Interviewer: What is the target, and where on it are we looking?

Designer: It is a HEAT repeat domain-containing protein from a Cloacimonadota bacterium, possibly just one domain. The site spans helices and neighbouring loops, with a mix of hydrophobic, polar and charged side chains. Every structure and outcome here is computed, not measured.

Interviewer: The target sequence is: MKKDIKEEFIHLSLRYIDGIKNGPLSRSNAACKKLRQICKVKCESDDKGHKFFSELIAHDEPAVRLWAATFLYLSDPIAATAEFQALEKLRVSHVSAFAFGSLLDIKNGNYKIIFD

The starting binder, a nanobody, is: QVQLQESGGGLVQAGGSLRLSCAASGRTSSIYVMGWFRQAPGKEREFVAAVELENGDTYNADSVKGRFTISRDNAKNTVSLQMNSLKPEDTAVYYCAARTPSGRPGEFYDYWGQGTQVTVSS

The predicted pose of the binder on its target:
Amino acid sequence: MKKDIKEEFIHLSLRYIDGIKNGPLSRSNAACKKLRQICKVKCESDDKGHKFFSELIAHDEPAVRLWAATFLYLSDPIAATAEFQALEKLRVSHVSAFAFGSLLDIKNGNYKIIFD
Amino acid sequence: QVQLQESGGGLVQAGGSLRLSCAASGRTSSIYVMGWFRQAPGKEREFVAAVELENGDTYNADSVKGRFTISRDNAKNTVSLQMNSLKPEDTAVYYCAARTPSGRPGEFYDYWGQGTQVTVSS
């Protein structure tokens, strides 16, 4: 495919949150599965996706930053944690609750990235 | 394990109010977010509201903002959904959900209740 993988990540992140907010939830589940597939490839690269996800945590859309931070944790847990903290403070429906959950998992030593 | 039990569903006229409750039991000390989802006939399950149990911060779907209020009870194992100004479009099965450590990105809620029916007549 000739598609820019960064543009696909952005599109899928927005589709994910749209399905949560507006339905159907199956749209979110499908987007989530594809995001994990893309991120697995990036996390298996030489820099563990550090450059790819670091660029994406600067995106304007909170849902994009949420997904980028989720996988950035593998290569840069300090930066990922800082982004989850910023997302929590935004009070954006679902995104902030997800960020809070991720922060709690990090605090308790339970944060895991599962690609399947 | 965690079990979730909803209560308070029923039939109500448009413009009326209803209060749903969800009680969590089992290994509840690990629960850090509880929330409500709903599923109308022929539609997919959609988010309604959630509360962070440690600090009490709440989140609402735009479609219910100003009308529905999620709250936690003193025991922190029970959450309620106060539903005011009900519309026929709010007719759905309402599910309680809880988040515990799970480690799977994008799957935010680990445990679900069986659901309670809310029917809003015109």

Where does it sit?

Designer: It has no reliable predicted pose. We number residues sequentially along each chain, without an antibody scheme, and compare each design with the incumbent, the best so far.

Interviewer: What happens to binding with p.Pro105Arg, in the binder's CDR3?

Designer: It likely goes up sharply, and this design becomes the incumbent. The binder now has a defined pose, with the backbone of its Arg105 hydrogen bonding to target Arg36. Since that contact uses the backbone, freeing the loop from proline's ring may matter more than adding a charge.

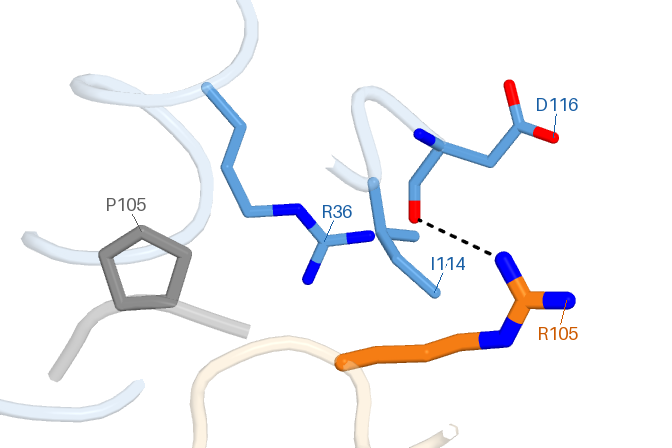
Binder edit p.Pro105Arg near target Arg36, Ile114 and Asp116, with the old binder overlaid on the new pose, the old side chain gray, the new one orange and target residues blue. Here and below, any dashes link polar atoms that lie close in one sampled model; the discussion ignores those that don't recur across predictions.

Interviewer: Does p.Asn55Leu, in CDR2, leave binding intact?

Designer: No, it is predicted to impair it severely, so Asn55 stays. The asparagine has no consistent contact with the target, yet with leucine the pose becomes uncertain. The contacts don't explain this.

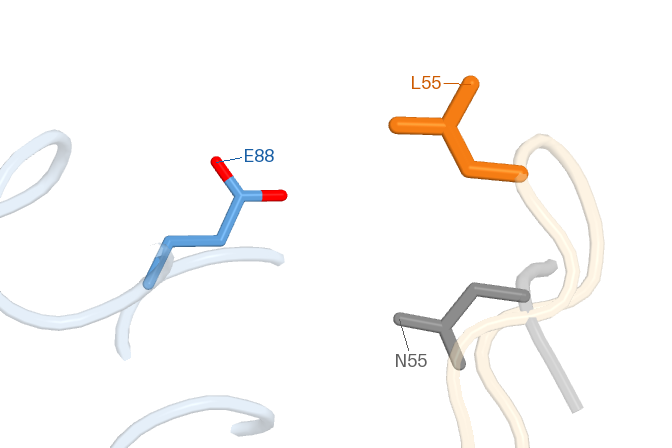
Binder edit p.Asn55Leu near target Glu88.

Interviewer: What's the likely effect of p.Arg104Phe, in CDR3?

Designer: Likely a loss in binding, and the incumbent stands. The arginine only grazes target Ile114. Phenylalanine nestles against target Cys32, Arg36, Trp67, Thr70, Phe71, Phe98 and Ile113, and forms backbone hydrogen bonds with Lys112 and Ile114. That looks like a good home for a ring, so these contacts don't account for the loss. More contact need not mean a better design.

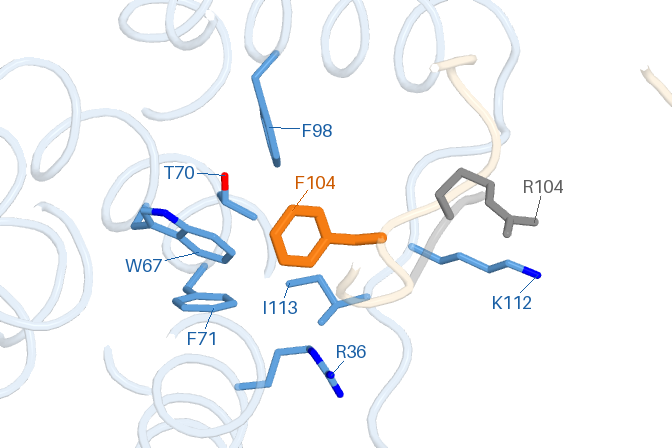
Overlay of binder edit p.Arg104Phe among target Arg36, Trp67, Thr70, Phe71, Phe98, Lys112 and Ile113.

Interviewer: Does p.Tyr59Asn, in CDR2, hurt binding?

Designer: Yes, badly, by the prediction, so Tyr59 is kept. Its ring rests against Ser93 in a target loop, while the asparagine design has no dependable pose. A short amide probably cannot replace that broad surface.

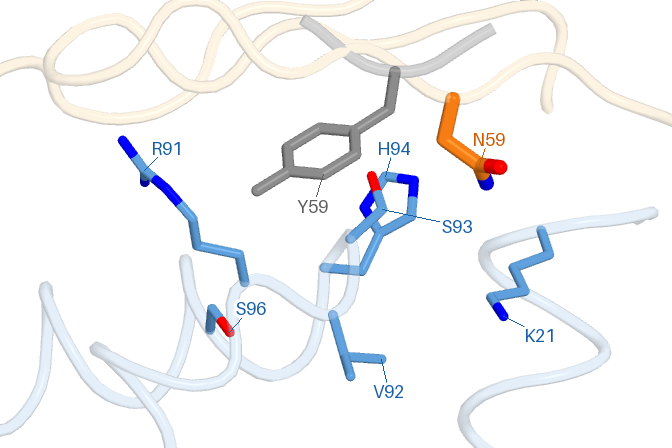
Binder edit p.Tyr59Asn near target Lys21, Arg91, Val92, Ser93, His94 and Ser96.

Interviewer: What happens to binding with p.Arg105His, back in CDR3?

Designer: It likely goes up, giving a new incumbent. Arginine makes its backbone hydrogen bond to target Arg36, whereas histidine lightly brushes target Cys32, Arg36, Trp67 and Phe98. Such faint contacts settle little, but a compact, mostly neutral ring may suit aromatic neighbours and a positive Arg36 better than another arginine does.

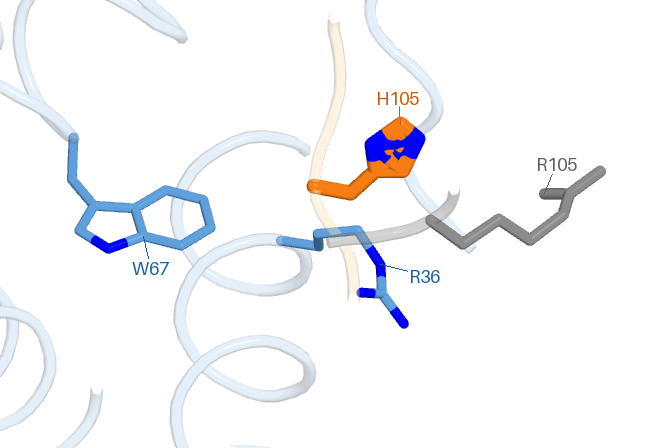
Overlay of binder edit p.Arg105His beside target Arg36 and Trp67.

Interviewer: Does p.Tyr109Gln, also in CDR3, leave binding intact?

Designer: No, a large loss is predicted, and the edit is dropped. Tyrosine both lies against target His94 and hydrogen bonds to it. With glutamine, no pose is convincing. Glutamine can form hydrogen bonds too, which suggests that polarity alone is not enough.

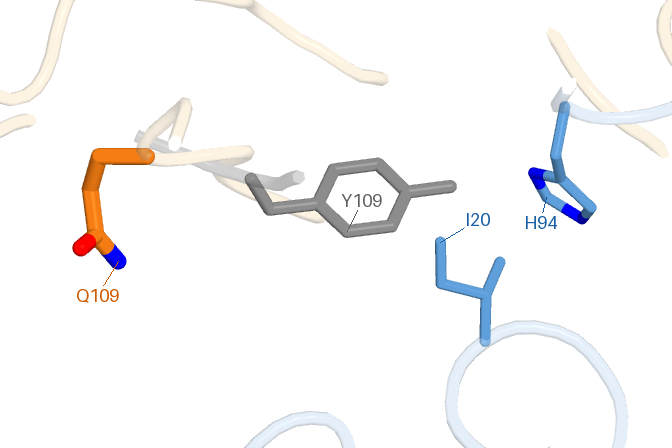
Binder edit p.Tyr109Gln near target Ile20 and His94.

Interviewer: What's the likely effect of p.Tyr32Lys, in CDR1?

Designer: Likely a steep loss, so the binder keeps Tyr32. It covers target Ala97, Phe100 and Gly101, and lysine leaves the placement unresolved. Small residues on a helix leave a shallow, nonpolar surface, which plausibly suits a flat ring better than a flexible, charged chain.

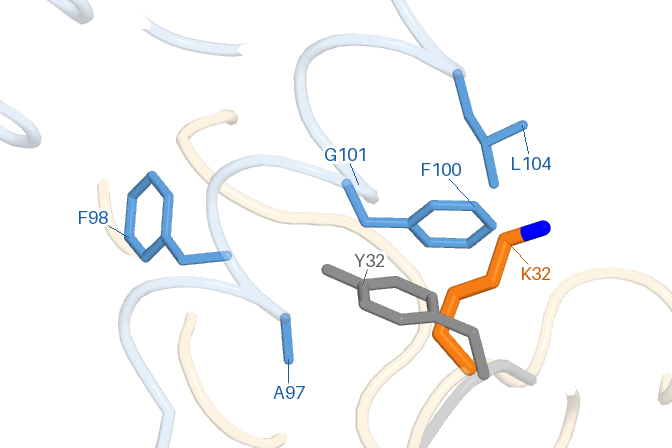
Binder edit p.Tyr32Lys, laid onto the earlier pose, near target Ala97, Phe98, Phe100, Gly101 and Leu104.

Interviewer: Does p.Tyr109Arg hurt binding?

Designer: Yes, it is expected to hurt greatly, and the incumbent holds. Tyrosine's packing and hydrogen bond with target His94 give way to an uncertain pose. Arginine has length and a flat tip, but apparently neither substitutes for the ring.

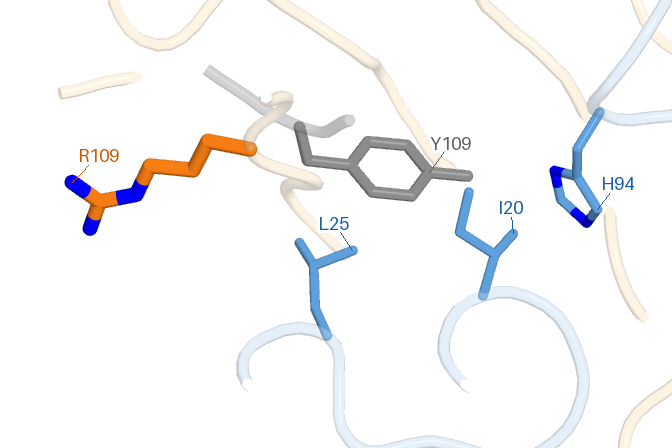
Binder edit p.Tyr109Arg near target Ile20, Leu25 and His94.

Interviewer: What happens to binding with p.Tyr109Ser?

Designer: It likely falls a long way, so Tyr109 remains. Again a settled contact with target His94 is replaced by no reliable pose. Serine keeps a hydroxyl, but close to the backbone. Together, these substitutions suggest the position needs tyrosine's ring, perhaps both to pack and to place the hydroxyl.

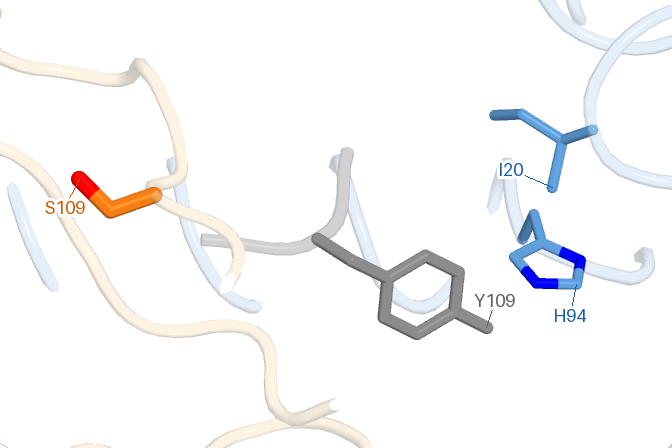
Binder edit p.Tyr109Ser, laid onto the earlier pose, near target Ile20 and His94.

Interviewer: Does p.Asp57Gly, in CDR2, leave binding intact?

Designer: No, modelled binding is much weaker, and we keep Asp57. It forms a salt bridge with target Arg91, while the glycine design cannot be placed with confidence. Glycine removes the charge and may also loosen the loop.

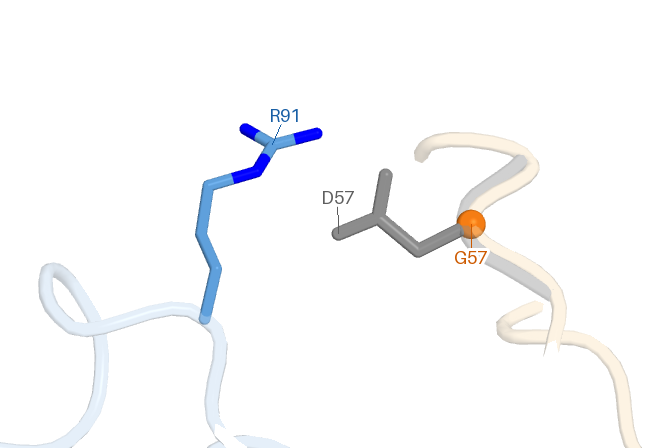
Binder edit p.Asp57Gly, laid onto the earlier pose, near target Arg91.

Interviewer: What's the likely effect of p.Asn55Tyr?

Designer: Likely a heavy loss, leaving the incumbent unchanged. Asparagine now just skims target Arg91, and tyrosine yields no trustworthy pose. Since leucine also fares poorly, this CDR2 position may need a small polar residue to hold the loop's shape.

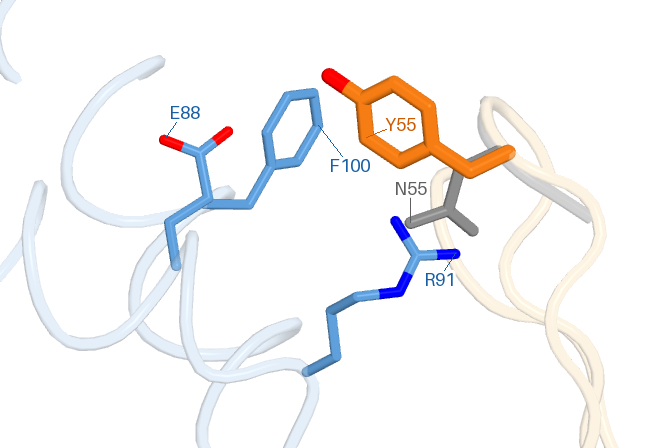
Binder edit p.Asn55Tyr near target Glu88, Arg91 and Phe100.

Interviewer: Does p.Asp57Glu hurt binding?

Designer: Yes, the predicted loss is large, so aspartate stays. Glutamate retains the salt bridge to target Arg91 and even packs against it, so the contacts offer no explanation. With glycine in mind, I infer that both charge and exact length matter.

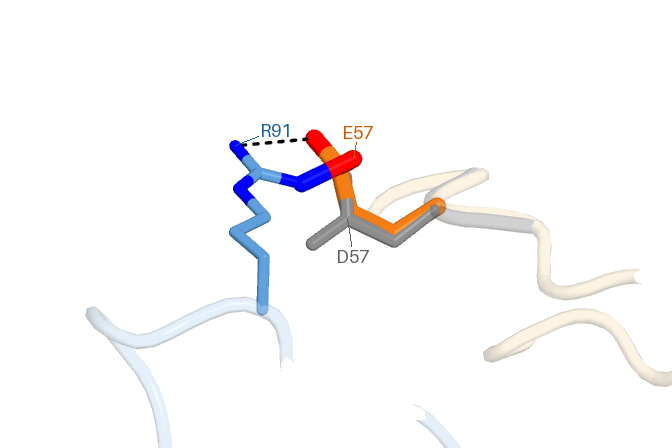
Overlay of binder edit p.Asp57Glu beside target Arg91.

Interviewer: What happens to binding with p.Glu52Val, in CDR2?

Designer: It likely drops sharply, and the edit is not kept. Glutamate leans on target Ala97, whereas valine makes no lasting contact. A hydrophobic residue might seem a natural partner for alanine, but this short, branched one may not reach it.

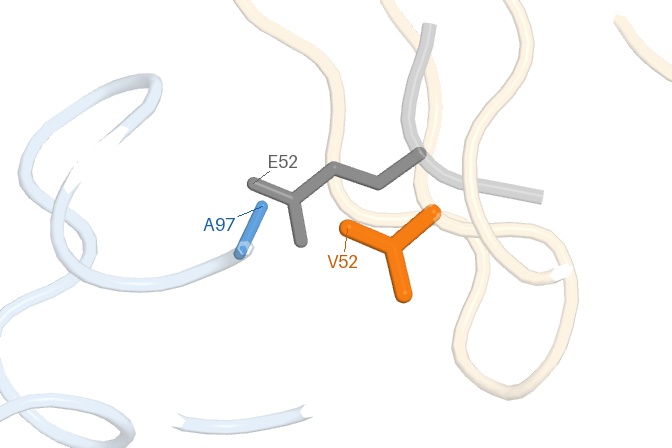
Binder edit p.Glu52Val near target Ala97.

Interviewer: Does p.Glu54Arg, in the same loop, leave binding intact?

Designer: Yes, and it is predicted to improve it, making this the incumbent. Glutamate packs against target Phe100. Arginine keeps that contact and adds packing, a salt bridge and a hydrogen bond to the backbone at target Glu88. Reversing the charge probably turns an acidic neighbour into a partner. Elsewhere, binder Tyr59 gains contact with target Val92, and binder Glu107 hydrogen bonds to target Asn29.

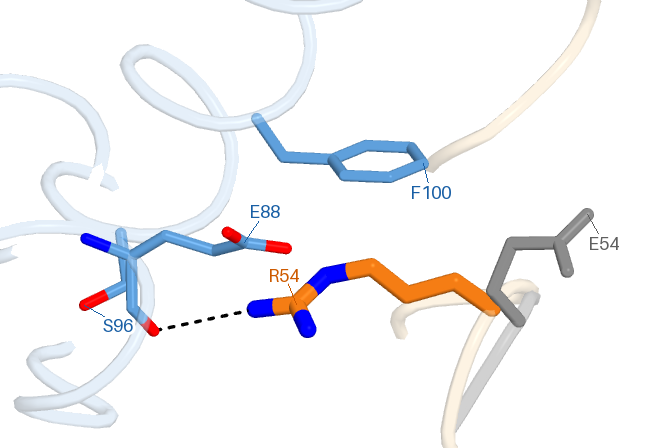
Binder edit p.Glu54Arg near target Glu88, Ser96 and Phe100.

Interviewer: What's the likely effect of p.Glu52Ile?

Designer: Likely a large loss, so Glu52 stays. Its packing on target Ala97 dwindles to a glancing touch. Binder Arg54 also stops packing against target Glu88, and binder Gly106 loses its backbone hydrogen bond to target Tyr16. Like valine, isoleucine is nonpolar and branches near the backbone, and either feature may unsettle the fit.

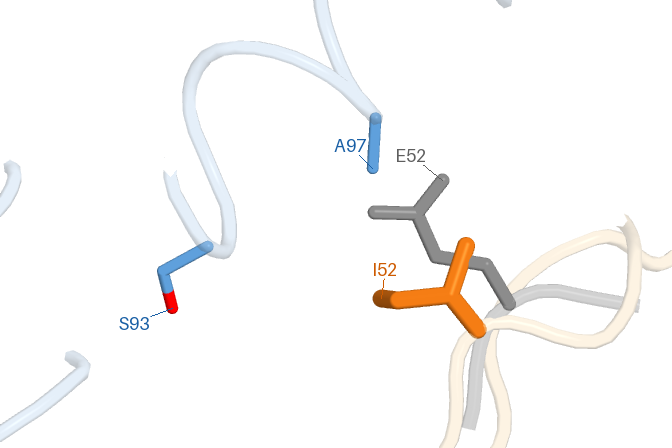
Binder edit p.Glu52Ile near target Ser93 and Ala97.

Interviewer: Does p.Gly106Leu, in CDR3, hurt binding?

Designer: Yes, severely in the prediction, and the incumbent stands. Glycine's backbone hydrogen bond to target Tyr16 is traded for leucine packing against target Cys32 and Lys33, while binder Tyr59 loses contact with target Val92. The added bulk probably displaces a loop that needs to lie close.

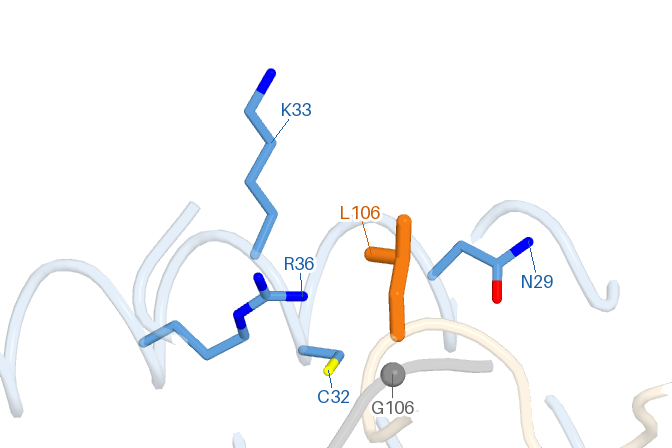
Binder edit p.Gly106Leu near target Asn29, Cys32, Lys33 and Arg36.

Interviewer: Which design is best overall?

Designer: The one carrying p.Pro105His, reached through arginine, and p.Glu54Arg. It is predicted to bind far better than the start, with a confident interface. Its sequence is: QVQLQESGGGLVQAGGSLRLSCAASGRTSSIYVMGWFRQAPGKEREFVAAVELRNGDTYNADSVKGRFTISRDNAKNTVSLQMNSLKPEDTAVYYCAARTPSGRHGEFYDYWGQGTQVTVSS

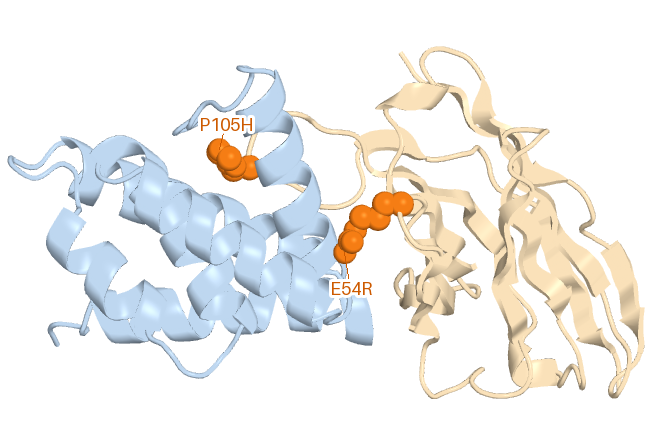
The whole final complex, with the target pale blue, the binder pale orange and side chains that differ from the start as orange spheres.

Interviewer: So what does this target want from a binder?

Designer: The predictions favor a close-fitting CDR3. In the final model, binder His105 sits against target Trp67, Thr70, Tyr111 and Ile113, with hydrogen bonds to Arg36 and Lys112. Beside it, they favor keeping Arg104 and a tiny Gly106, whose backbone meets target Tyr16.

They favor tyrosine rings at binder positions 32, 59 and 109, facing the target's Ala97 patch, Ser93 and His94 respectively. In CDR2 they favor matched charges, binder Arg54 with target Glu88 and binder Asp57 with target Arg91, along with the original Glu52 and Asn55.

Binder Phe108 also packs on target Ile20, His94 and Phe98, and the framework's Phe37, Phe47 and Trp112 add aromatic contacts, though no edit tests these.

The predictions argue against proline at binder position 105, replacing those tyrosines with polar chains, shortening or lengthening Asp57, and putting hydrophobic side chains at 52, 55, 104 or 106, even where they make new contacts.